# Substitutions in a minibinder against NrdH-redoxin

The target was NrdH-redoxin, a small bacterial redox protein related to the glutaredoxins. The binding site covered one helix and the loop after it, extending onto a strand and a second helix.

Target sequence: MSEDHEGVVVHWRPMCPYCMKLRVKLAFTRLRHTRVDIWRDPEAAAFVRSVADGKETVPTVTVAGRALVDPSLRQLRETIEAHAPHLLSRT

Starting binder, 72 residues: SNMSPSDAMYVFHMNAINELEGEEGVIVKAFLIKLHKMKTKEEKYAFVKEFAAKREYPEEAVEELNMIVDAQ

The two are predicted to dock like this:
């Protein structure tokens, strides 16, 4: 079973500078995460549209049943601390 | 500004990690500075591997760090 339902999932696409910035930040935080390329996954693209006002806005991050559209690292960490703090200890 | 693609990517990566604070931020900035000054991608990949091992980065994170090298 995939842990992306319970973990941090980064919805991204090729040619997305903001997506690459977030991925670089996350790499250096050592926060484990799964990545989903919405250009290769129609269900993921539909999901992003459902939480981003009908647009395929990326990066869009999900964690603990919450969707964060174009989040800062601070927003992401605060959400994890509040709703899924066990993910911060999975180094 | 009349930057090379490699210098533009370096600035992009430095901007991306600007949110990292404290000792972590200092270490990561120093890593990016040193990486940018290296001459060959072979040297850069080796440096990433040693940096990641020393700091106990998980294997999946090494893949992301190697993408930084690929962009330069």
């Amino acid at each position: 079973m995939s842990e992306d339902h319970e973990g941090v999932v980064v919805h991204w696409r090729p040619m997305c500078p903001y997506c690459m910035k977030l991925r670089v930040k996350l790499a250096f935080t050592r926060l484990r995460h799964t990545r989903v390329d919405i250009w290769r996954d129609p269900e993921a693209a539909a999901f992003v549209r459902s939480v981003a006002d009908g647009k395929e806005t990326v990066p869009t991050v999900t964690v603990a049943g919450r969707a964060l559209v174009d989040p800062s690292l601070r927003q992401l960490r605060e959400t994890i601390e509040a709703h899924a703090p066990h993910l911060l200890s999975r180094t | 500004s009349n930057m090379s693609p490699s210098d533009a990517m370096y600035v992009f990566h430095m901007n991306a990690i600007n949110e990292l604070e404290g000792e972590e931020g200092v270490i990561v900035k120093a890593f990016l500075i040193k990486l940018h000054k290296m001459k060959t991608k072979e040297e850069k990949y080796a440096f990433v591997k040693e940096f990641a091992a020393k700091r106990e980065y998980p294997e999946e994170a090494v893949e992301e760090l190697n993408m930084i090298v690929d962009a330069q």

On the target, the main helix presented nonpolar Pro17, Met20, Val24, Ala27 and Phe28 among basic Lys21, Arg23 and Lys25. The loop from Thr29 to His33 led to Arg35 on the strand, while the second helix supplied Leu73, Arg74 and Arg77.

All structures were computed, and each effect came from comparing predicted interfaces rather than from measurement. Each mutant was compared with its parent, the best design up to that point.

## E24R

Glu24, in binder helix 2, only grazed target Phe28. The E24R mutant's predicted binding paralleled the parent's, and the substitution was not kept. The arginine lay against target Thr29 but also near the like charge of Arg77, so a small gain and a small penalty may have cancelled.

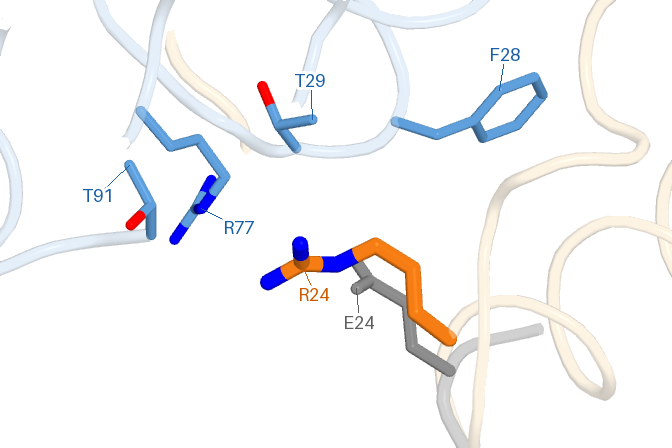
E24R with target Phe28, Thr29, Arg77 and Thr91, showing the old side chain in gray, the new one in orange and target residues in blue. Each close-up shows one of several predicted models, with close polar atoms joined by dashes; the discussion ignores those that don't recur across predictions.

## F12V/V28F

Phe12, in binder helix 1, covered target Pro17, Met20 and Lys21, while Val28 in binder helix 2 rested on target Phe28. The F12V/V28F mutant was expected to bind far less tightly than the parent and was dropped. It could not be placed reliably on the target. Lost coverage at position 12 or crowding at position 28 could have been responsible, but the two were not separated.

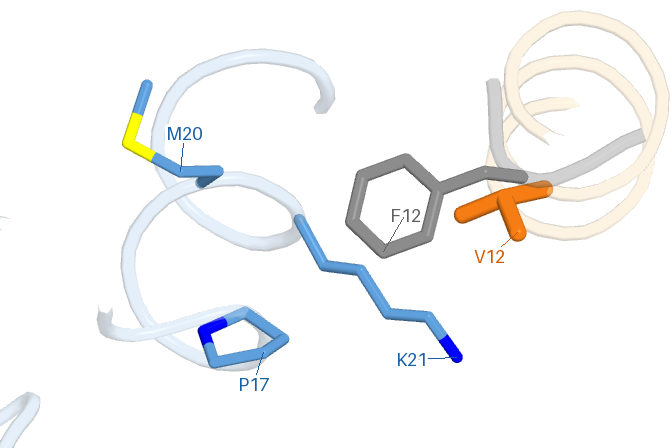
F12V, with the mutant laid onto the parent's pose beside target Pro17, Met20 and Lys21.

## E24Y

Tyrosine replaced binder Glu24, at the fringe of target Phe28. Carrying E24Y, the binder was modelled to bind like the parent, which stayed in place. The tyrosine met target Phe28 and hydrogen-bonded to its backbone. Since neither arginine nor tyrosine changed the outcome, this position seemed tolerant.

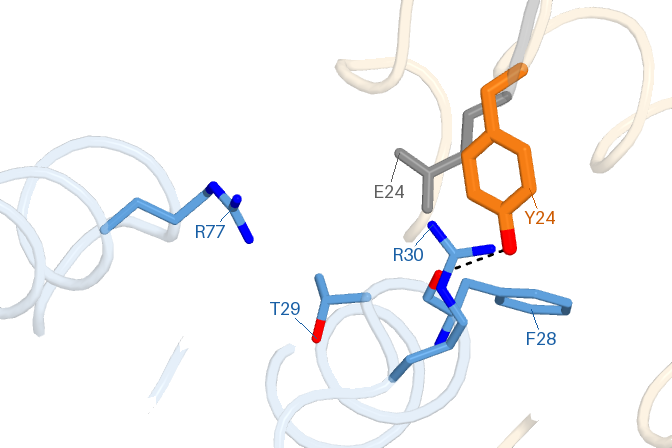
E24Y with target Phe28, Thr29, Arg30 and Arg77.

## E60T/E64Y

In binder helix 4, Glu60 formed a salt bridge with target Arg32, while Glu64 paired with target Arg23 and Arg35 and touched Ala27. Compared with the parent, E60T/E64Y was predicted to preserve affinity, and it was not carried forward.

The binder shifted, setting Thr60 against target His33 and spreading Tyr64 over target Met20, Arg23, Val24, Ala27 and Phe28. Binder Glu24 gained a salt bridge to target Arg30, but binder Phe12 and Ala16 left target Lys21, and binder Phe31 left target Phe28. The new contacts probably only made up for the lost packing and salt bridges.

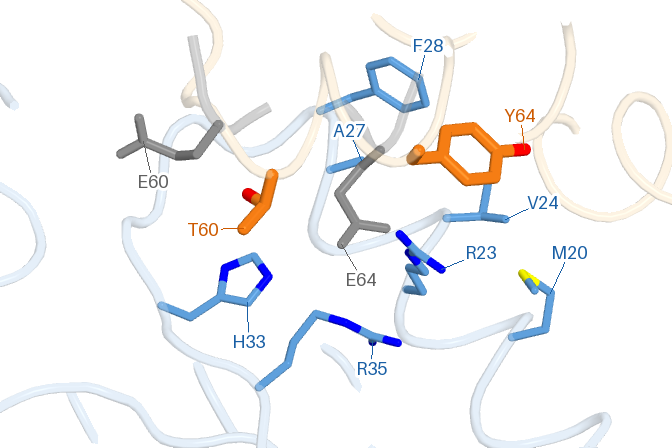
E60T/E64Y with target Met20, Arg23, Val24, Ala27, Phe28, His33 and Arg35.

## E19V/F51W

Glu19, in binder helix 1, formed a salt bridge with target Lys25, and Phe51 in helix 3 brushed target Phe28. Introducing E19V/F51W left computed binding about level, and the parent was retained. Val19 still touched the lysine without pairing with its charge, while Trp51 made fuller contact with target Phe28. Added aromatic packing may have offset the missing salt bridge.

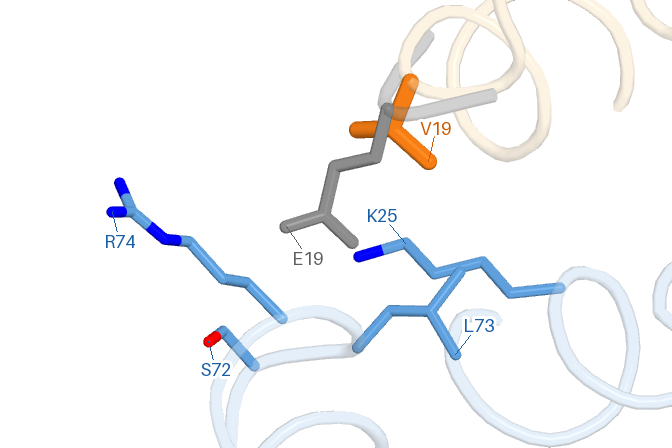
E19V with target Lys25, Ser72, Leu73 and Arg74.

## F12E

Glutamate replaced binder Phe12, whose ring lay across target Pro17, Met20 and Lys21. The F12E mutant's predicted binding fell far below the parent's, and it was discarded. No dependable bound arrangement emerged. This single substitution showed that position 12 mattered, probably because a carboxylate is costly to bury against proline and methionine, even with a lysine nearby.

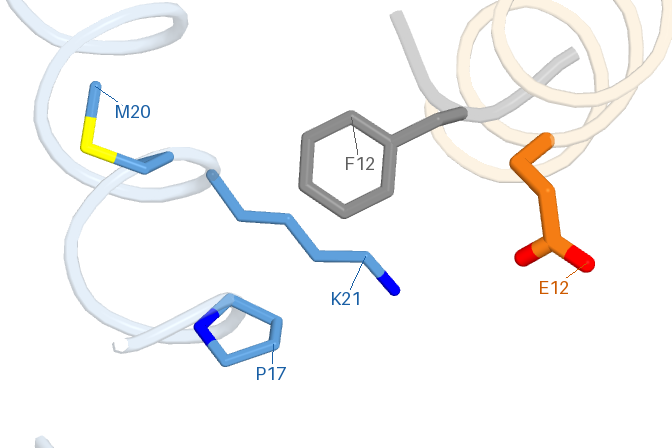
F12E, with the mutant laid onto the parent's pose beside target Pro17, Met20 and Lys21.

## F12M/I68N

This mutant changed binder Phe12, over target Pro17, Met20 and Lys21, and Ile68 in helix 4, which contacted target Val24 and Phe28. It was expected to bind about as tightly as the parent and was not kept.

Met12 settled on target Met20 and Val24, whereas Asn68 found no lasting contact. Elsewhere, the gains included a salt bridge from binder Glu24 to target Arg30, while binder Phe31 lost target Phe28. Long, flexible methionine may have stood in for the ring, with the other gains compensating for the isoleucine.

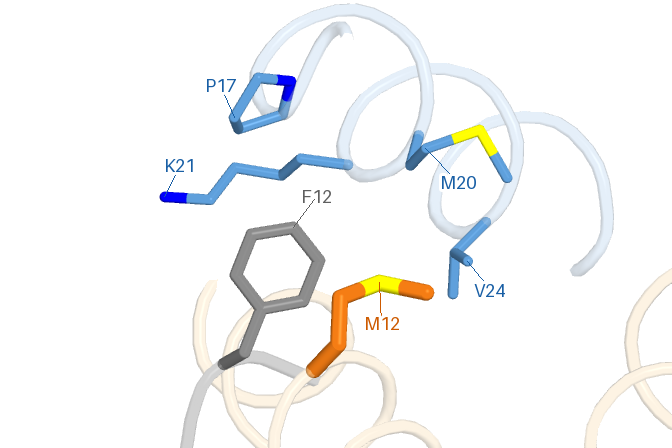
F12M with target Pro17, Met20, Lys21 and Val24.

## H13D

His13, in binder helix 1, made only marginal contact with target Val24. Carrying H13D, the binder was predicted to bind far worse than the parent, and the substitution was rejected. The mutant had no well-defined position on the target. So slight an original contact did not explain the loss, though aspartate may have weakened the helix or put charge too near a nonpolar surface.

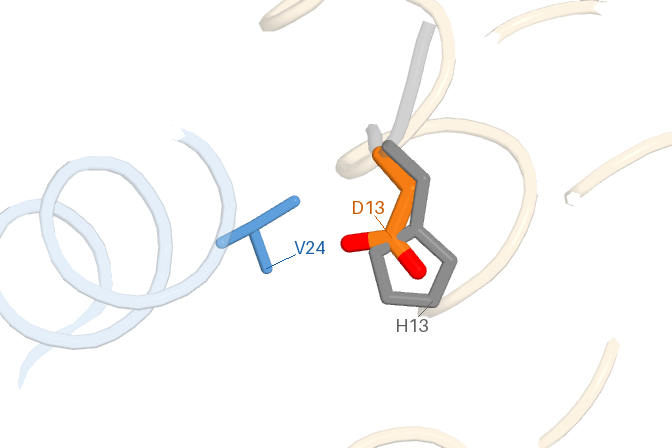
H13D with target Val24.

## F12L/I68L

Leucines replaced binder Phe12, on target Pro17, Met20 and Lys21, and binder Ile68, on target Val24 and Phe28. Compared with the parent, F12L/I68L was predicted to reduce affinity sharply, and it was set aside. The complex was too uncertain for contacts to be read, and neither substitution could be blamed alone. Keeping both positions hydrophobic was not enough, which suggested that reach or shape also mattered.

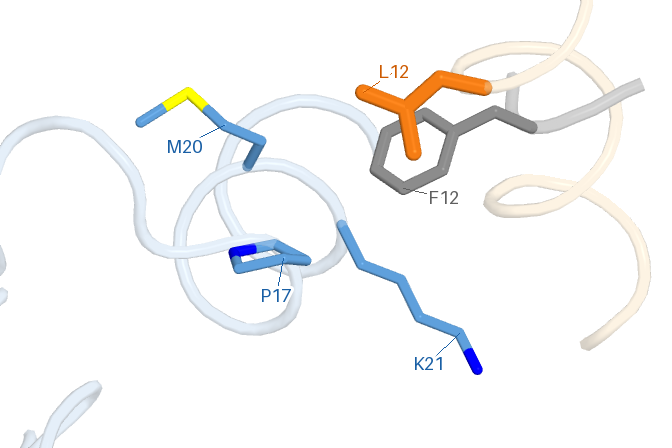
F12L with target Pro17, Met20 and Lys21.

## E60S

Binder Glu60 lay against target Arg32 and paired with its charge. Introducing E60S raised predicted binding, and this mutant became the parent. Ser60 touched target His33 and hydrogen-bonded to its backbone. A short side chain bonded to the main chain may have anchored helix 4 better than a salt bridge between two flexible residues. Threonine had reached His33 without that bond, although only alongside E64Y.

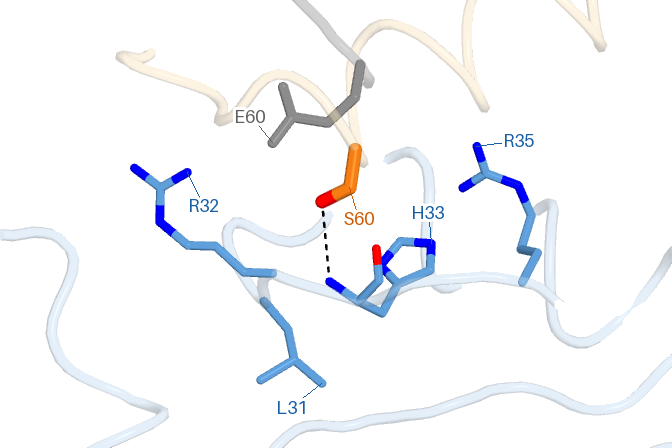
E60S with target Leu31, Arg32, His33 and Arg35.

## F12Q/E56A

In the new parent, binder Phe12 contacted target Met20 and Lys21, and binder loop residue Glu56 skimmed target Arg30 and Arg90. In predicted binding, the F12Q/E56A mutant underperformed the parent by a wide margin, and it was dropped. No reliable docking was found. A polar residue at position 12 was the likelier cause, given F12E, but E56A was not tested separately.

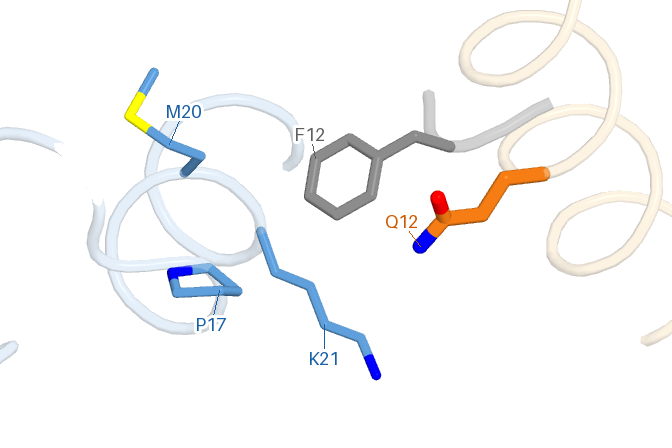
F12Q, with the mutant laid onto the parent's pose beside target Pro17, Met20 and Lys21.

## L20M

Leu20, in the loop after binder helix 1, lightly touched target Phe28 and Leu73. Taken alone, L20M was expected to give about the same affinity as the parent, which remained unchanged. The methionine lay along target Lys25. Binder Asn15 gained a hydrogen bond to target Lys21, and binder Glu24 a salt bridge to target Arg77. However, binder Ile17 came away from target Phe28, which may have cancelled those gains.

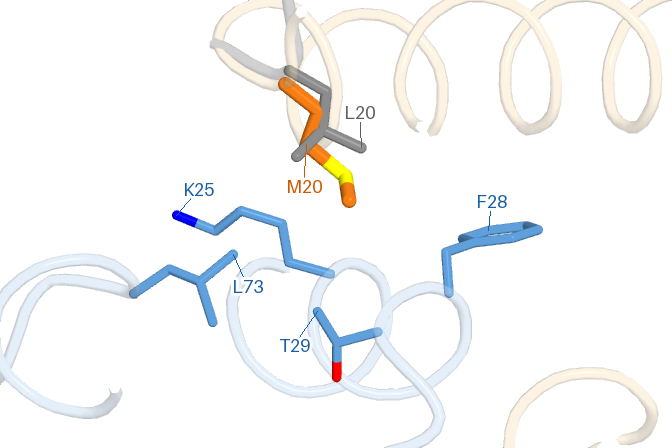
L20M with target Lys25, Phe28, Thr29 and Leu73.

## I17V/L20M

Ile17, in binder helix 1, rested on target Phe28, while binder Leu20 just reached target Phe28 and Leu73. Carrying I17V/L20M, the binder was modelled to bind far better than the parent, and both substitutions were carried forward.

Binder Met20 again met target Lys25, with the same accompanying bonds to target Lys21 and Arg77. This time Val17 held on to target Phe28, and binder Phe12 regained target Pro17. Comparison with L20M showed that I17V made the difference in this background, perhaps because the smaller valine let both residues fit at once. Whether it would have helped without the methionine was untested.

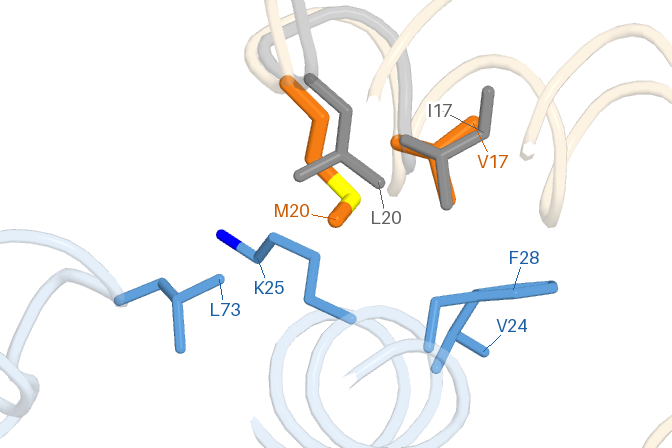
I17V/L20M with target Val24, Lys25, Phe28 and Leu73.

## N15S

Asn15, in binder helix 1, hydrogen-bonded to target Lys21. Compared with the parent, N15S was predicted to enhance affinity, and it was kept. Ser15 scarcely reached the lysine and binder Tyr57 lost its packing against target Arg30, but binder Met20 now contacted target Phe28. The hydrogen bond may have been worth less than the nonpolar fit that a smaller residue allowed.

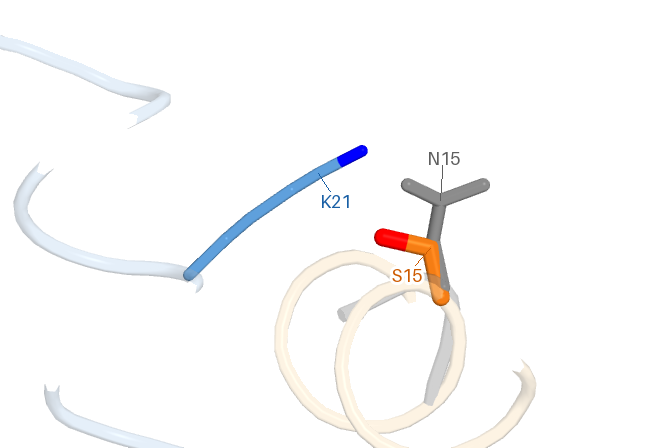
N15S with target Lys21.

## V28A

Val28, in binder helix 2, sat against the ring of target Phe28. Introducing V28A raised computed binding, and the mutant became the parent. Ala28 still touched the ring, and binder Met67 gained contacts with target Met20 and Arg23. Meanwhile, target Phe28 lost packing from binder Leu32 and a backbone hydrogen bond from binder Tyr57. Alanine may have given the ring more room and favored the helix, though these mixed changes did not settle the cause.

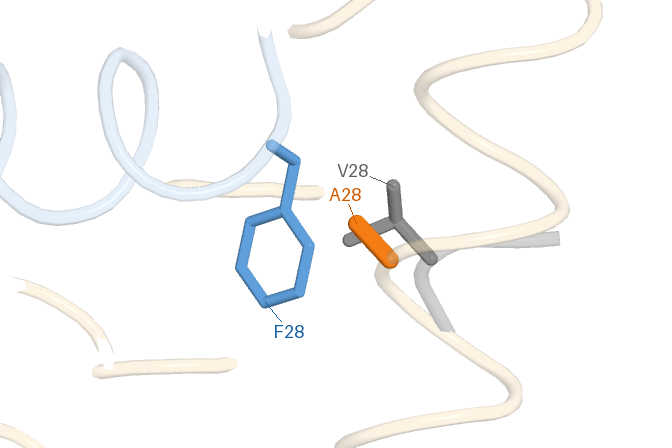
V28A with target Phe28.

## E42K/A61S

Glu42, in binder helix 3, had no consistent target contact, while Ala61 in helix 4 lay against target Ala27. The E42K/A61S mutant's predicted binding paralleled the parent's, so neither substitution was kept. Lys42 also found no steady partner. Ser61 retained target Ala27 and added hydrogen bonds to the backbone of target Leu26 and Thr29, while binder Met67 lost target Met20. That loss and the cost of stripping water from a hydroxyl may have balanced the new bonds.

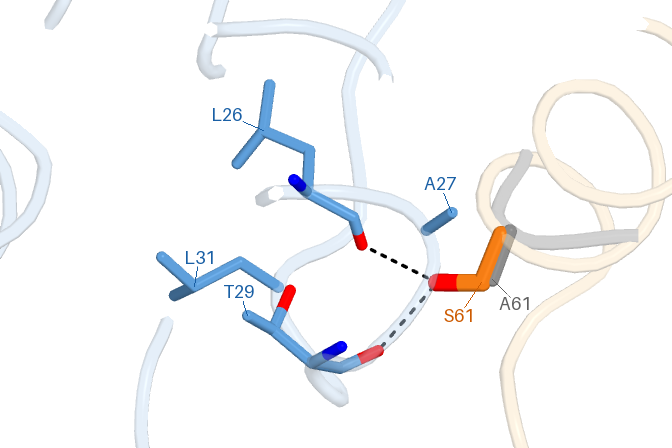
A61S with target Leu26, Ala27, Thr29 and Leu31.

## The resulting design

The best design overall carried N15S/I17V/L20M/V28A/E60S. It had a confidently modelled interface and was predicted to bind far better than the starting binder.

Final sequence: SNMSPSDAMYVFHMSAVNEMEGEEGVIAKAFLIKLHKMKTKEEKYAFVKEFAAKREYPESAVEELNMIVDAQ

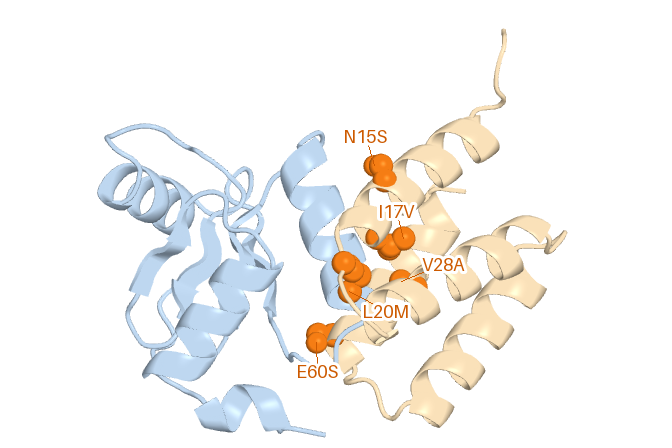
The whole final complex, with the target in pale blue, the binder in pale orange and side chains that differ from the start as orange spheres.

## What the predictions favored

The predictions favored a nonpolar pocket around target Phe28, built from binder Val17, Met20, Ala28, Phe31, Phe51, Tyr57, Leu65 and Ile68. Smaller side chains suited parts of it: alanine at 28, and valine at 17 alongside methionine at 20. Binder Phe12 covered a second patch at target Pro17, Met20 and Lys21. Of its replacements, only methionine was tolerated, and that was together with I68N.

At the rim, serine was preferred at binder position 60, where it bonded to the backbone of target His33, and at position 15. Glutamates matched the basic surroundings: binder Glu19 paired with target Lys21 and Lys25, Glu21 with target Arg74, Glu24 with target Arg77, Glu63 with target Arg35, and Glu64 with target Arg23 and Arg35. Several of these were replaceable, and added hydrogen bonds did not always help.

The changes to avoid were acidic residues at binder positions 12 and 13, and the pairs F12V/V28F, F12L/I68L and F12Q/E56A, all of which sharply lowered predicted binding.